# Side-chain preferences of an antibody Fv against a DUF3892 protein

The target was a DUF3892 domain-containing protein from Chloroflexota.

Target sequence: MARAKFDIVIETVRYAADGRIEMARVFERRGAAFSDHVLLSREKLLEKIKSGKKCVTGQRTEFLAGTFKTDKPVQLIGDFISTSPGANKDLLENTPIF

Starting Fv, with heavy (HC) and light (LC) chains each numbered sequentially: VH: EVKLEESGGGLVQPGGSMKLSCAASGFTSNLGTVDWVRQSPEKGLEWVAEIEDKDEGYAIHYAESVKGRFTVSRDDSKSSVYLQMNSLRAEDTGIYYCSGFAKSYWGQGTLVTVSA VL: QVVLTQSPGIMSASPGEKVTITCSASSSVDYIYWFQQKPGTSPKLWIYSTSNLASGVPARFRGSGSGTSYSLTISRMEAEDAATYYCQQNYSNPQTFGGGTKLEIK

The predicted pose of the binder on its target:
């Protein structure tokens, strides 16, 4: 299979009281298509990123299934899940909170 | 403390069967995908099988060399994963490891010897 | 299946020397993993997704590469780094490991 540009699109995020991500509402690649919304815990998101899944923030384009307007790559920086280089906390910039 | 522990290895004749267990402790949540990996002097490290977690529908994949002979399963209520090995061959001899959470955690291994 | 070829098979390095271990894939992969193993112990995840150090791994380690050519580098060899290093890919089924590189201290 050819390399995919991204495997997971985070559309909205919830932060715990201590500031770390509690859960994320995402779309996941399922072969040639993407899932409907799936909730991922912080631990599950970490596992997927560590397993090589390409994660970005973004949103589904209305009326075009499987099409997304992507924003920023999501990375592990130290122990933090972040879109911001040099992060010292979990932070998904520009991602709505739910 | 996260800990994985394999058990069930030993000596078995060719054509025989054996069941390995992988028990997890110290986890506050899911092991994620669990892999079985074996190691021998002749072949080095060799991936054997994986079983994904409930969120991924417990999808299972096998190495071609063991397909049809080995069966992986998991019991989340016991935080355990199993490897049933049937029709064992000399080339299945090795140390069998379980590994979880994108291979972040490994057990100590259990020795399987298949000898005529 | 993707064959991972590691080079060298065995090498020695003096304390303070720069060490480079290579992993060549028979077809392109997006990323690889590195594992460290010492005698009598299980493998440990050392570098994930090509360049990310696993927890507790010293900063002198670096992973790099793309496509079919990957490397693990130690900027300054230390005695504790003597071990066997394996590369691994899970991009294409079946998952495969390299044959290992045994790194010894002089």
């Amino acid at each position: 299979m050819a390399r995919a540009k991204f495997d997971i699109v985070i559309e909205t995020v919830r932060y715990a009281a201590d500031g770390r991500i509690e859960m994320a509402r995402v779309f996941e690649r399922r072969g040639a298509a993407f899932s409907d919304h799936v909730l991922l815990s912080r631990e599950k998101l970490l596992e997927k990123i560590k397993s090589g899944k390409k994660c970005v923030t973004g949103q589904r384009t209305e009326f075009l299934a499987g099409t997304f307007k992507t924003d920023k790559p999501v990375q592990l920086i130290g122990d933090f899940i972040s879109t911001s280089p040099g992060a010292n906390k979990d932070l998904l910039e520009n991602t709505p909170i739910f | 403390e996260v800990k994985l522990e394999e058990s069930g290895g030993g000596l078995v004749q060719p054509g025989g069967s054996m069941k390995l267990s992988c028990a997890a402790s110290g986890f506050t949540s899911n092991l994620g995908t669990v892999d079985w990996v074996r190691q021998s002097p002749e072949k080095g490290l060799e991936w054997v099988a994986e079983i994904e977690d409930k969120d991924e529908g417990y999808a299972i994949h096998y190495a071609e060399s063991v397909k049809g002979r080995f069966t992986v399963s998991r019991d989340d209520s016991k935080s355990s994963v199993y490897l049933q090995m049937n029709s064992l061959r000399a080339e299945d001899t090795g140390i069998y490891y379980c590994s979880g959470f994108a291979k972040s955690y490994w057990g100590q291994g259990t020795l399987v010897t298949v000898s005529a | 299946q993707v064959v991972l070829t590691q080079s060298p098979g065995i090498m020695s390095a003096s304390p303070g020397e720069k060490v480079t271990i290579t992993c060549s894939a028979s077809s392109s992969v997006d990323y690889i993993y590195w594992f460290q193993q010492k005698p009598g112990t299980s493998p440990k995840l050392w570098i994930y997704s090509t360049s990310n150090l696993a927890s507790g791994v010293p900063a002198r380690f670096r992973g790099s590469g793309s496509g079919t050519s990957y490397s693990l580098t130690i900027s300054r060899m230390e005695a504790e780094d003597a071990a066997t290093y394996y590369c691994q890919q899970n991009y294409s089924n079946p998952q495969t490991f390299g044959g290992g590189t045994k790194l010894e201290i002089k």

All structures and binding effects described here were predicted by computation, and none was measured.

## CDR-H3 and the light-chain loops

The first trial, HC A102L, was predicted to diminish binding sharply. The small CDR-H3 alanine had rested against Lys50 and Ser51 at the end of a target helix, and with leucine there the complex could not be reliably modelled. The site probably had no room for a larger side chain.

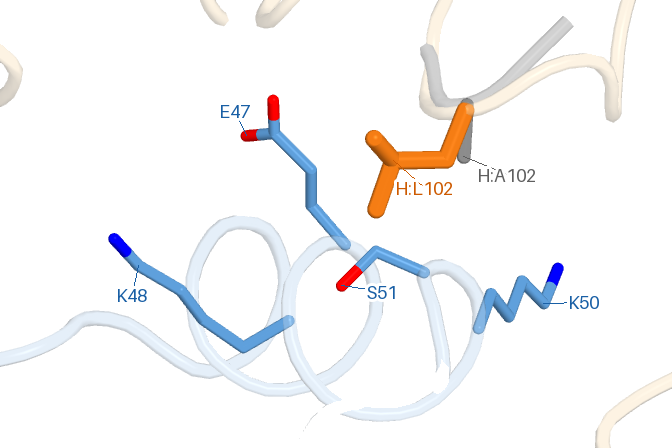
HC A102L beside target Glu47, Lys48, Lys50 and Ser51, with the old side chain gray, the new one orange and target residues blue. In every panel, a dashed line is a polar contact in that particular model; only those that persist from model to model count as bonds in the text.

LC A54E was computed to be favorable and became the current lead. In place of a CDR-L2 alanine with no lasting contact, glutamate formed a salt bridge with target Lys50, which also gained a hydrogen bond from HC Ser104. Supplying that positive charge with partners was the likely benefit.

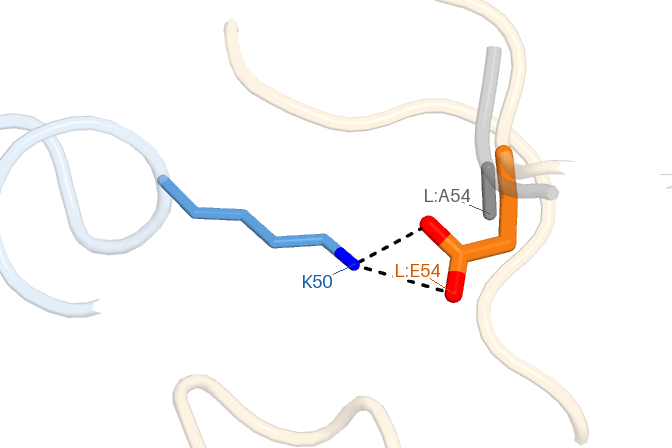
LC A54E and target Lys50.

HC F101L + S104T gave a poorer predicted binder and was set aside. HC Phe101 had lain across target Glu43, Leu46 and Glu47, whereas leucine missed Leu46; threonine preserved the hydrogen bond to target Lys50. The lost hydrophobic contact was a plausible cause, although this trial could not separate the mutations.

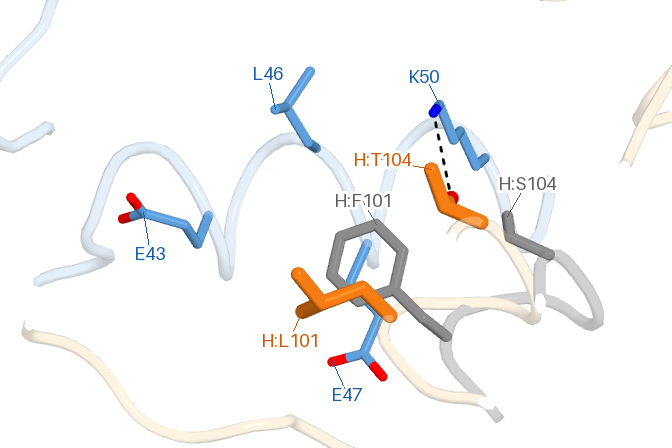
HC F101L + S104T with target Glu43, Leu46, Glu47 and Lys50.

With HC F101L alone, the modelled interface deteriorated severely. Leucine retained only target Glu47, and LC Tyr33 lost its hydrogen bond to the target Gly52 backbone. In this setting, the smaller side chain apparently could not cover the helix as the ring had.

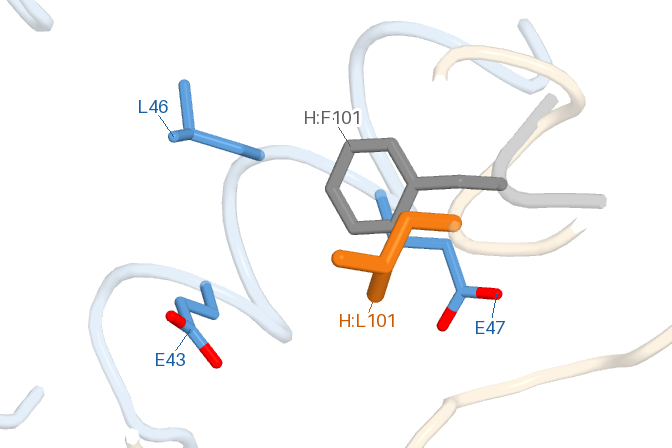
HC F101L against target Glu43, Leu46 and Glu47.

LC D30E left predicted binding essentially unchanged and was not adopted. The CDR-L1 aspartate had formed salt bridges with target Arg3 and Lys54, and the longer glutamate kept only the latter, suggesting that the Arg3 contact mattered little.

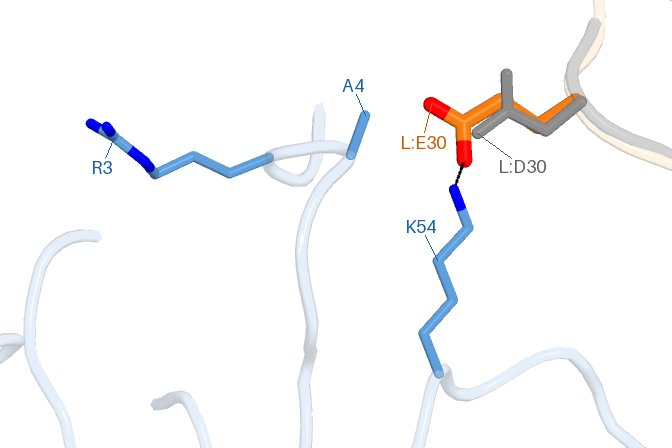
LC D30E near target Arg3, Ala4 and Lys54.

## CDR-H1 and the surrounding loops

HC G32L + F101L was predicted to bind more tightly and became the current lead. HC Gly32 had only grazed target Glu47, but leucine lay against Glu43, Lys44 and Glu47, whose carbon stems offer nonpolar surface despite their charged tips. HC Leu101 now reached everything the phenylalanine had, while HC Phe27 and Thr28 engaged target Glu43 and HC Ser29 bonded to target Ser41. Since F101L alone had been unfavorable, Leu32 presumably drove the gain, perhaps by seating both loops on the helix.

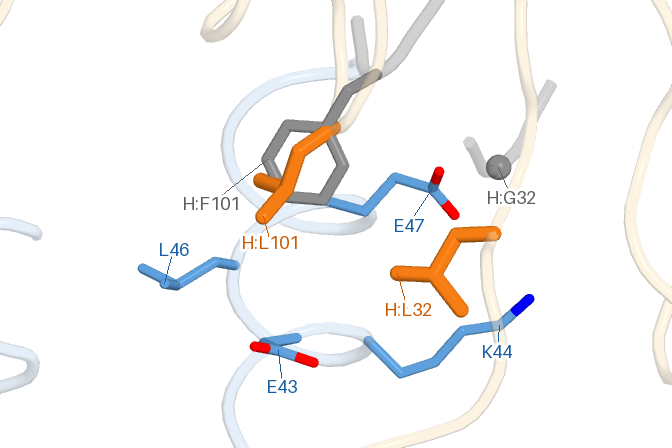
HC G32L + F101L with target Glu43, Lys44, Leu46 and Glu47.

The modelled interface improved with HC T28K + LC Y31H + LC S49L, and all were carried forward. HC Lys28 kept the backbone hydrogen bond to target Glu43 but traded threonine's side-chain bond for a salt bridge with target Asp18. LC His31 gave up tyrosine's contacts with target Ser51 and Gly52 and merely brushed Arg3. LC Leu49 replaced serine's hydrogen bond to the target Lys50 backbone with packing against Lys50 and Gly52. No single mutation could be credited.

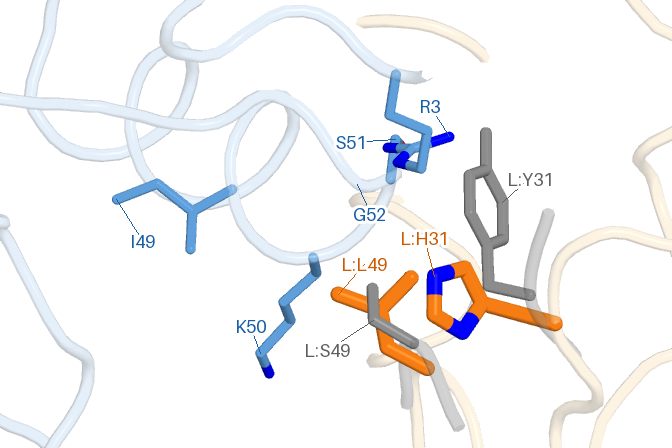
LC Y31H + S49L with target Arg3, Ile49, Lys50, Ser51 and Gly52.

HC L32R was computed to be strongly unfavorable. Arginine formed a salt bridge with target Glu47, but brought its charge close to Lys44 and lost leucine's contact with Glu43. The binder shifted, breaking the contacts of HC Phe27, Lys28 and Ser29. A charged group seemed ill suited to a spot flanked by both kinds of charge.

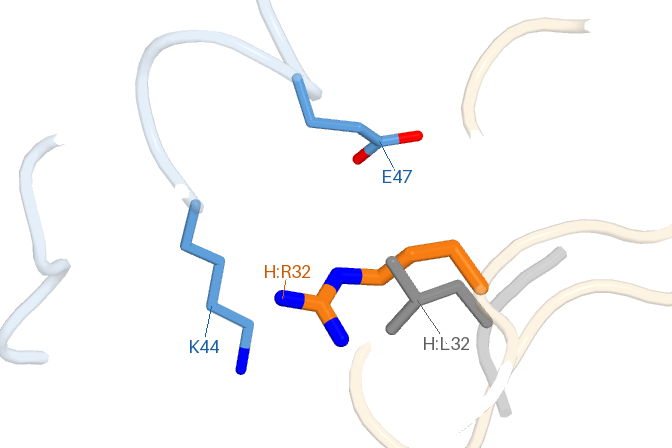
HC L32R with target Lys44 and Glu47, the old binder superposed on the new pose.

HC L32I was predicted to bind more weakly than the current lead. Isoleucine lost target Glu43 and Lys44 and scarcely reached Glu47. As it matches leucine in size and hydrophobicity, its branching nearer the backbone probably spoiled the fit.

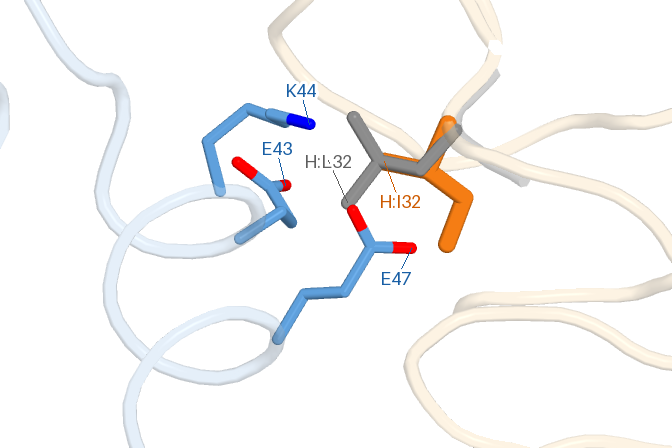
HC L32I beside target Glu43, Lys44 and Glu47.

HC L32D + D53Q was predicted to diminish binding. HC Asp32 gained a salt bridge with target Lys48 and a backbone hydrogen bond to Glu47, but lost leucine's packing and sat near the like charge of Glu47. In CDR-H2, Gln53 escaped aspartate's repulsion from target Glu47 while reducing the Lys44 salt bridge to a hydrogen bond. The pose moved and HC residues 27 to 29 again lost their contacts. Either mutation could have contributed, and Leu32 and Asp53 were retained.

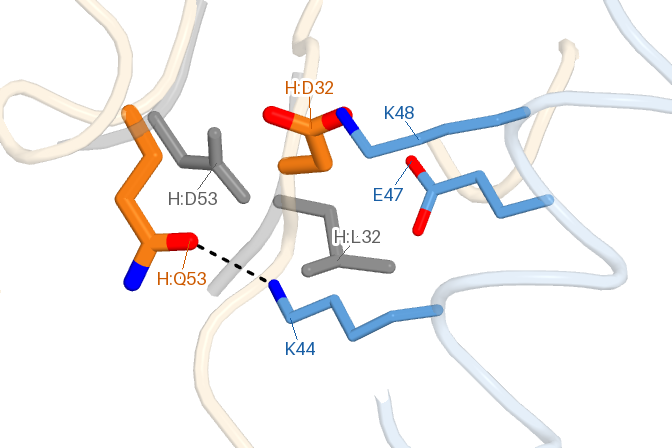
HC L32D + D53Q with target Lys44, Glu47 and Lys48, the old binder superposed on the new pose.

## CDR-L2, the adjacent framework and the heavy-chain loops

LC Y48F + S55R was computed to be neutral and was not kept. At framework position 48, phenylalanine lay against target Lys50 and Leu76 as tyrosine had. LC Arg55 turned serine's hydrogen bond with target Asp79 into a salt bridge but lost the contact with Gly78, an apparently even exchange.

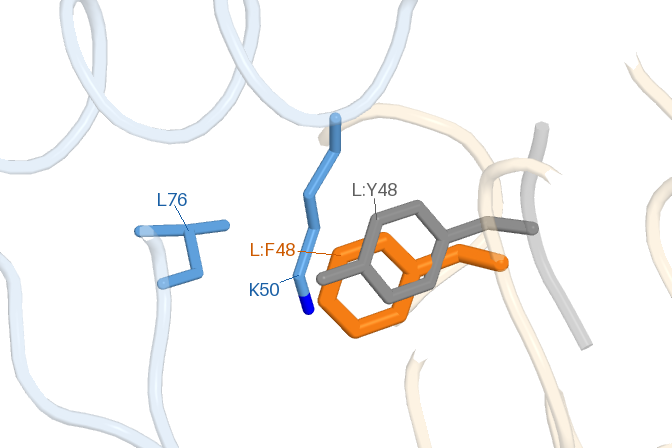
LC Y48F with target Lys50 and Leu76.

LC L49P made a poorer predicted binder. Leucine had sat firmly against target Lys50 and Gly52, and proline hardly reached either. Its short ring probably removed useful packing and may also have constrained CDR-L2.

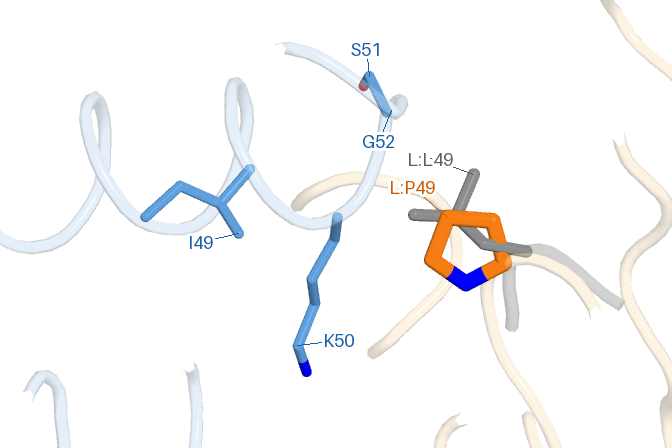
LC L49P near target Ile49, Lys50, Ser51 and Gly52.

The modelled interface deteriorated with HC E56L. The CDR-H2 glutamate had formed salt bridges with target Lys44 and Lys48, whereas leucine made only glancing contact with Glu28, Arg30 and Lys48. HC Leu101 also lost target Glu43. These lysines appeared to call for an acidic partner here.

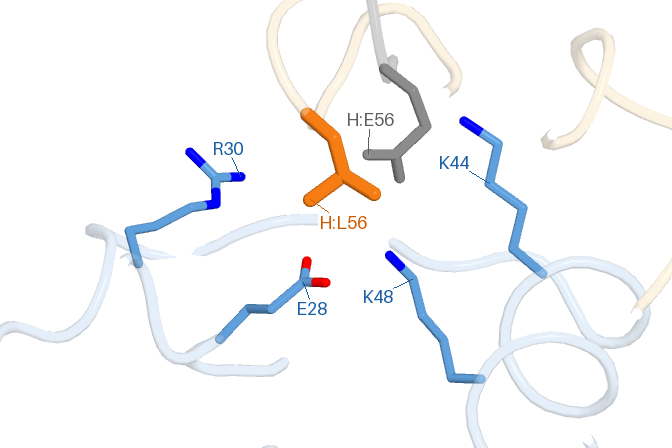
HC E56L among target Glu28, Arg30, Lys44 and Lys48.

LC Y48F alone made no appreciable difference to predicted binding. The ring still met target Lys50 and Leu76, implying that the tyrosine hydroxyl contributed little.

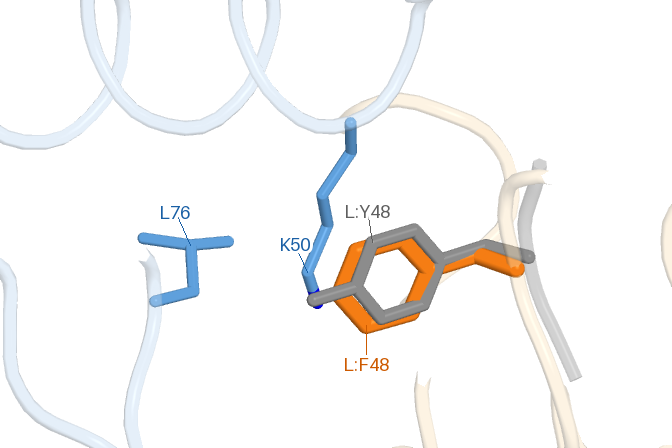
LC Y48F against target Lys50 and Leu76.

For LC Y48L, predicted binding stayed about level, and the current lead stood. Leucine kept target Lys50 but not Leu76. Elsewhere, HC Ala102 and LC Tyr33 regained target Ser51 while LC Leu49 lost Lys50. The aromatic ring itself thus seemed dispensable.

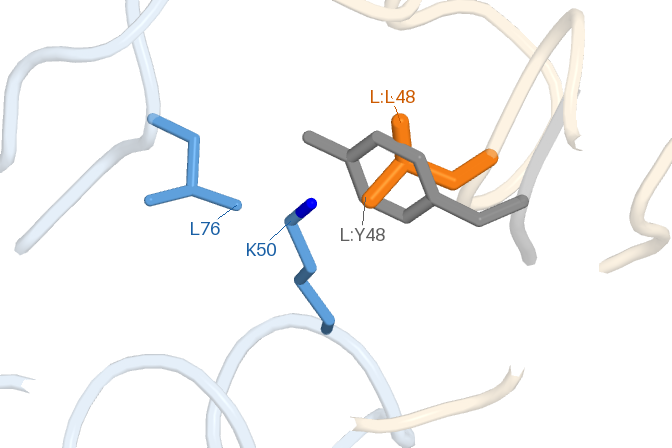
LC Y48L with target Lys50 and Leu76.

HC S104D + LC Y48D + LC L49E was predicted to diminish binding drastically, and no dependable binding mode emerged. The original residues had all contacted target Lys50, the serine by a hydrogen bond and the others by packing. Crowding carboxylates around a lysine already paired with LC Glu54 may have caused mutual repulsion and removed nonpolar cover, though the individual effects remained unknown.

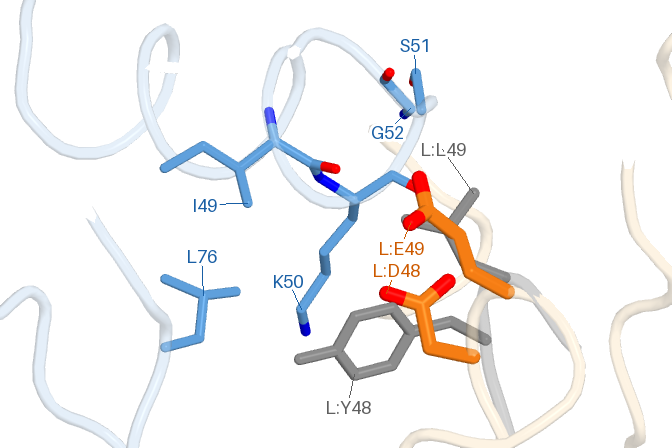
LC Y48D + L49E with target Ile49, Lys50, Ser51, Gly52 and Leu76, the variant superposed on the earlier design's pose.

LC Y48S was predicted to boost binding and became the current lead. Serine kept the contact with target Lys50 and gave up Leu76, which LC Leu49 took over. HC Ala102 and LC Tyr33 regained target Ser51, while HC Phe27 lost Glu43 and HC Ser29 lost Ser41. A small neutral residue may have let CDR-L2 settle more closely, but the contacts only partly explained the gain, since leucine had produced several of the same changes without benefit.

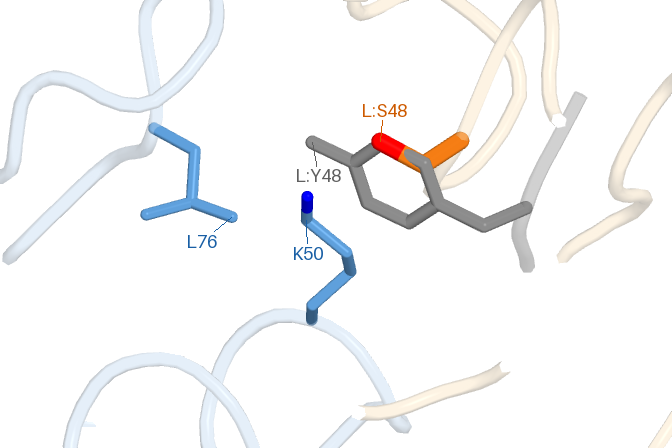
LC Y48S with target Lys50 and Leu76.

## The overall interface and its preferences

The best design carried HC T28K + G32L + F101L and LC Y31H + Y48S + S49L + A54E, and was a far better predicted binder than the starting Fv.

Final sequence: VH: EVKLEESGGGLVQPGGSMKLSCAASGFKSNLLTVDWVRQSPEKGLEWVAEIEDKDEGYAIHYAESVKGRFTVSRDDSKSSVYLQMNSLRAEDTGIYYCSGLAKSYWGQGTLVTVSA VL: QVVLTQSPGIMSASPGEKVTITCSASSSVDHIYWFQQKPGTSPKLWISLTSNLESGVPARFRGSGSGTSYSLTISRMEAEDAATYYCQQNYSNPQTFGGGTKLEIK

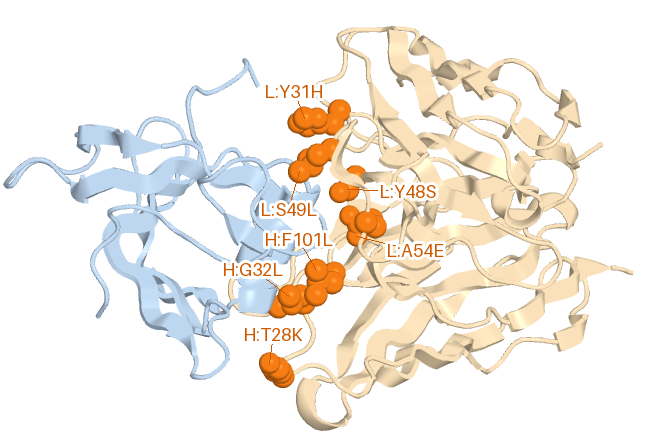
The final complex, with the target pale blue, the binder pale orange and the side chains that differ from the start as orange spheres.

The predictions favored a binder that covered the target helix from Glu43 to Ser51. Its Glu43, Lys44, Leu46 and Glu47 face preferred well-fitted hydrophobic side chains: leucine at HC 32, and at HC 101 either phenylalanine or, in the company of Leu32, leucine. Hydrogen bonds from HC Lys28, Ser29 and Thr33 to target Glu43 and Glu47 supported this packing, while acidic HC Asp53 and Glu56 met target Lys44 and, in the case of Glu56, Lys48.

Around target Lys50, the predictions favored a salt bridge from LC Glu54 amid neutral neighbours: a small alanine at HC 102, hydrogen bonding from HC Ser104 and LC Tyr33, serine at LC 48, and leucine at LC 49 extending to target Leu76. Varying the peripheral contacts with target Arg3 and Asp79 made little computed difference.

They disfavored leucine's bulk at HC 102, charge or early branching at HC 32, Leu101 without Leu32, proline at LC 49, loss of the acid at HC 56, and a cluster of added acids around target Lys50.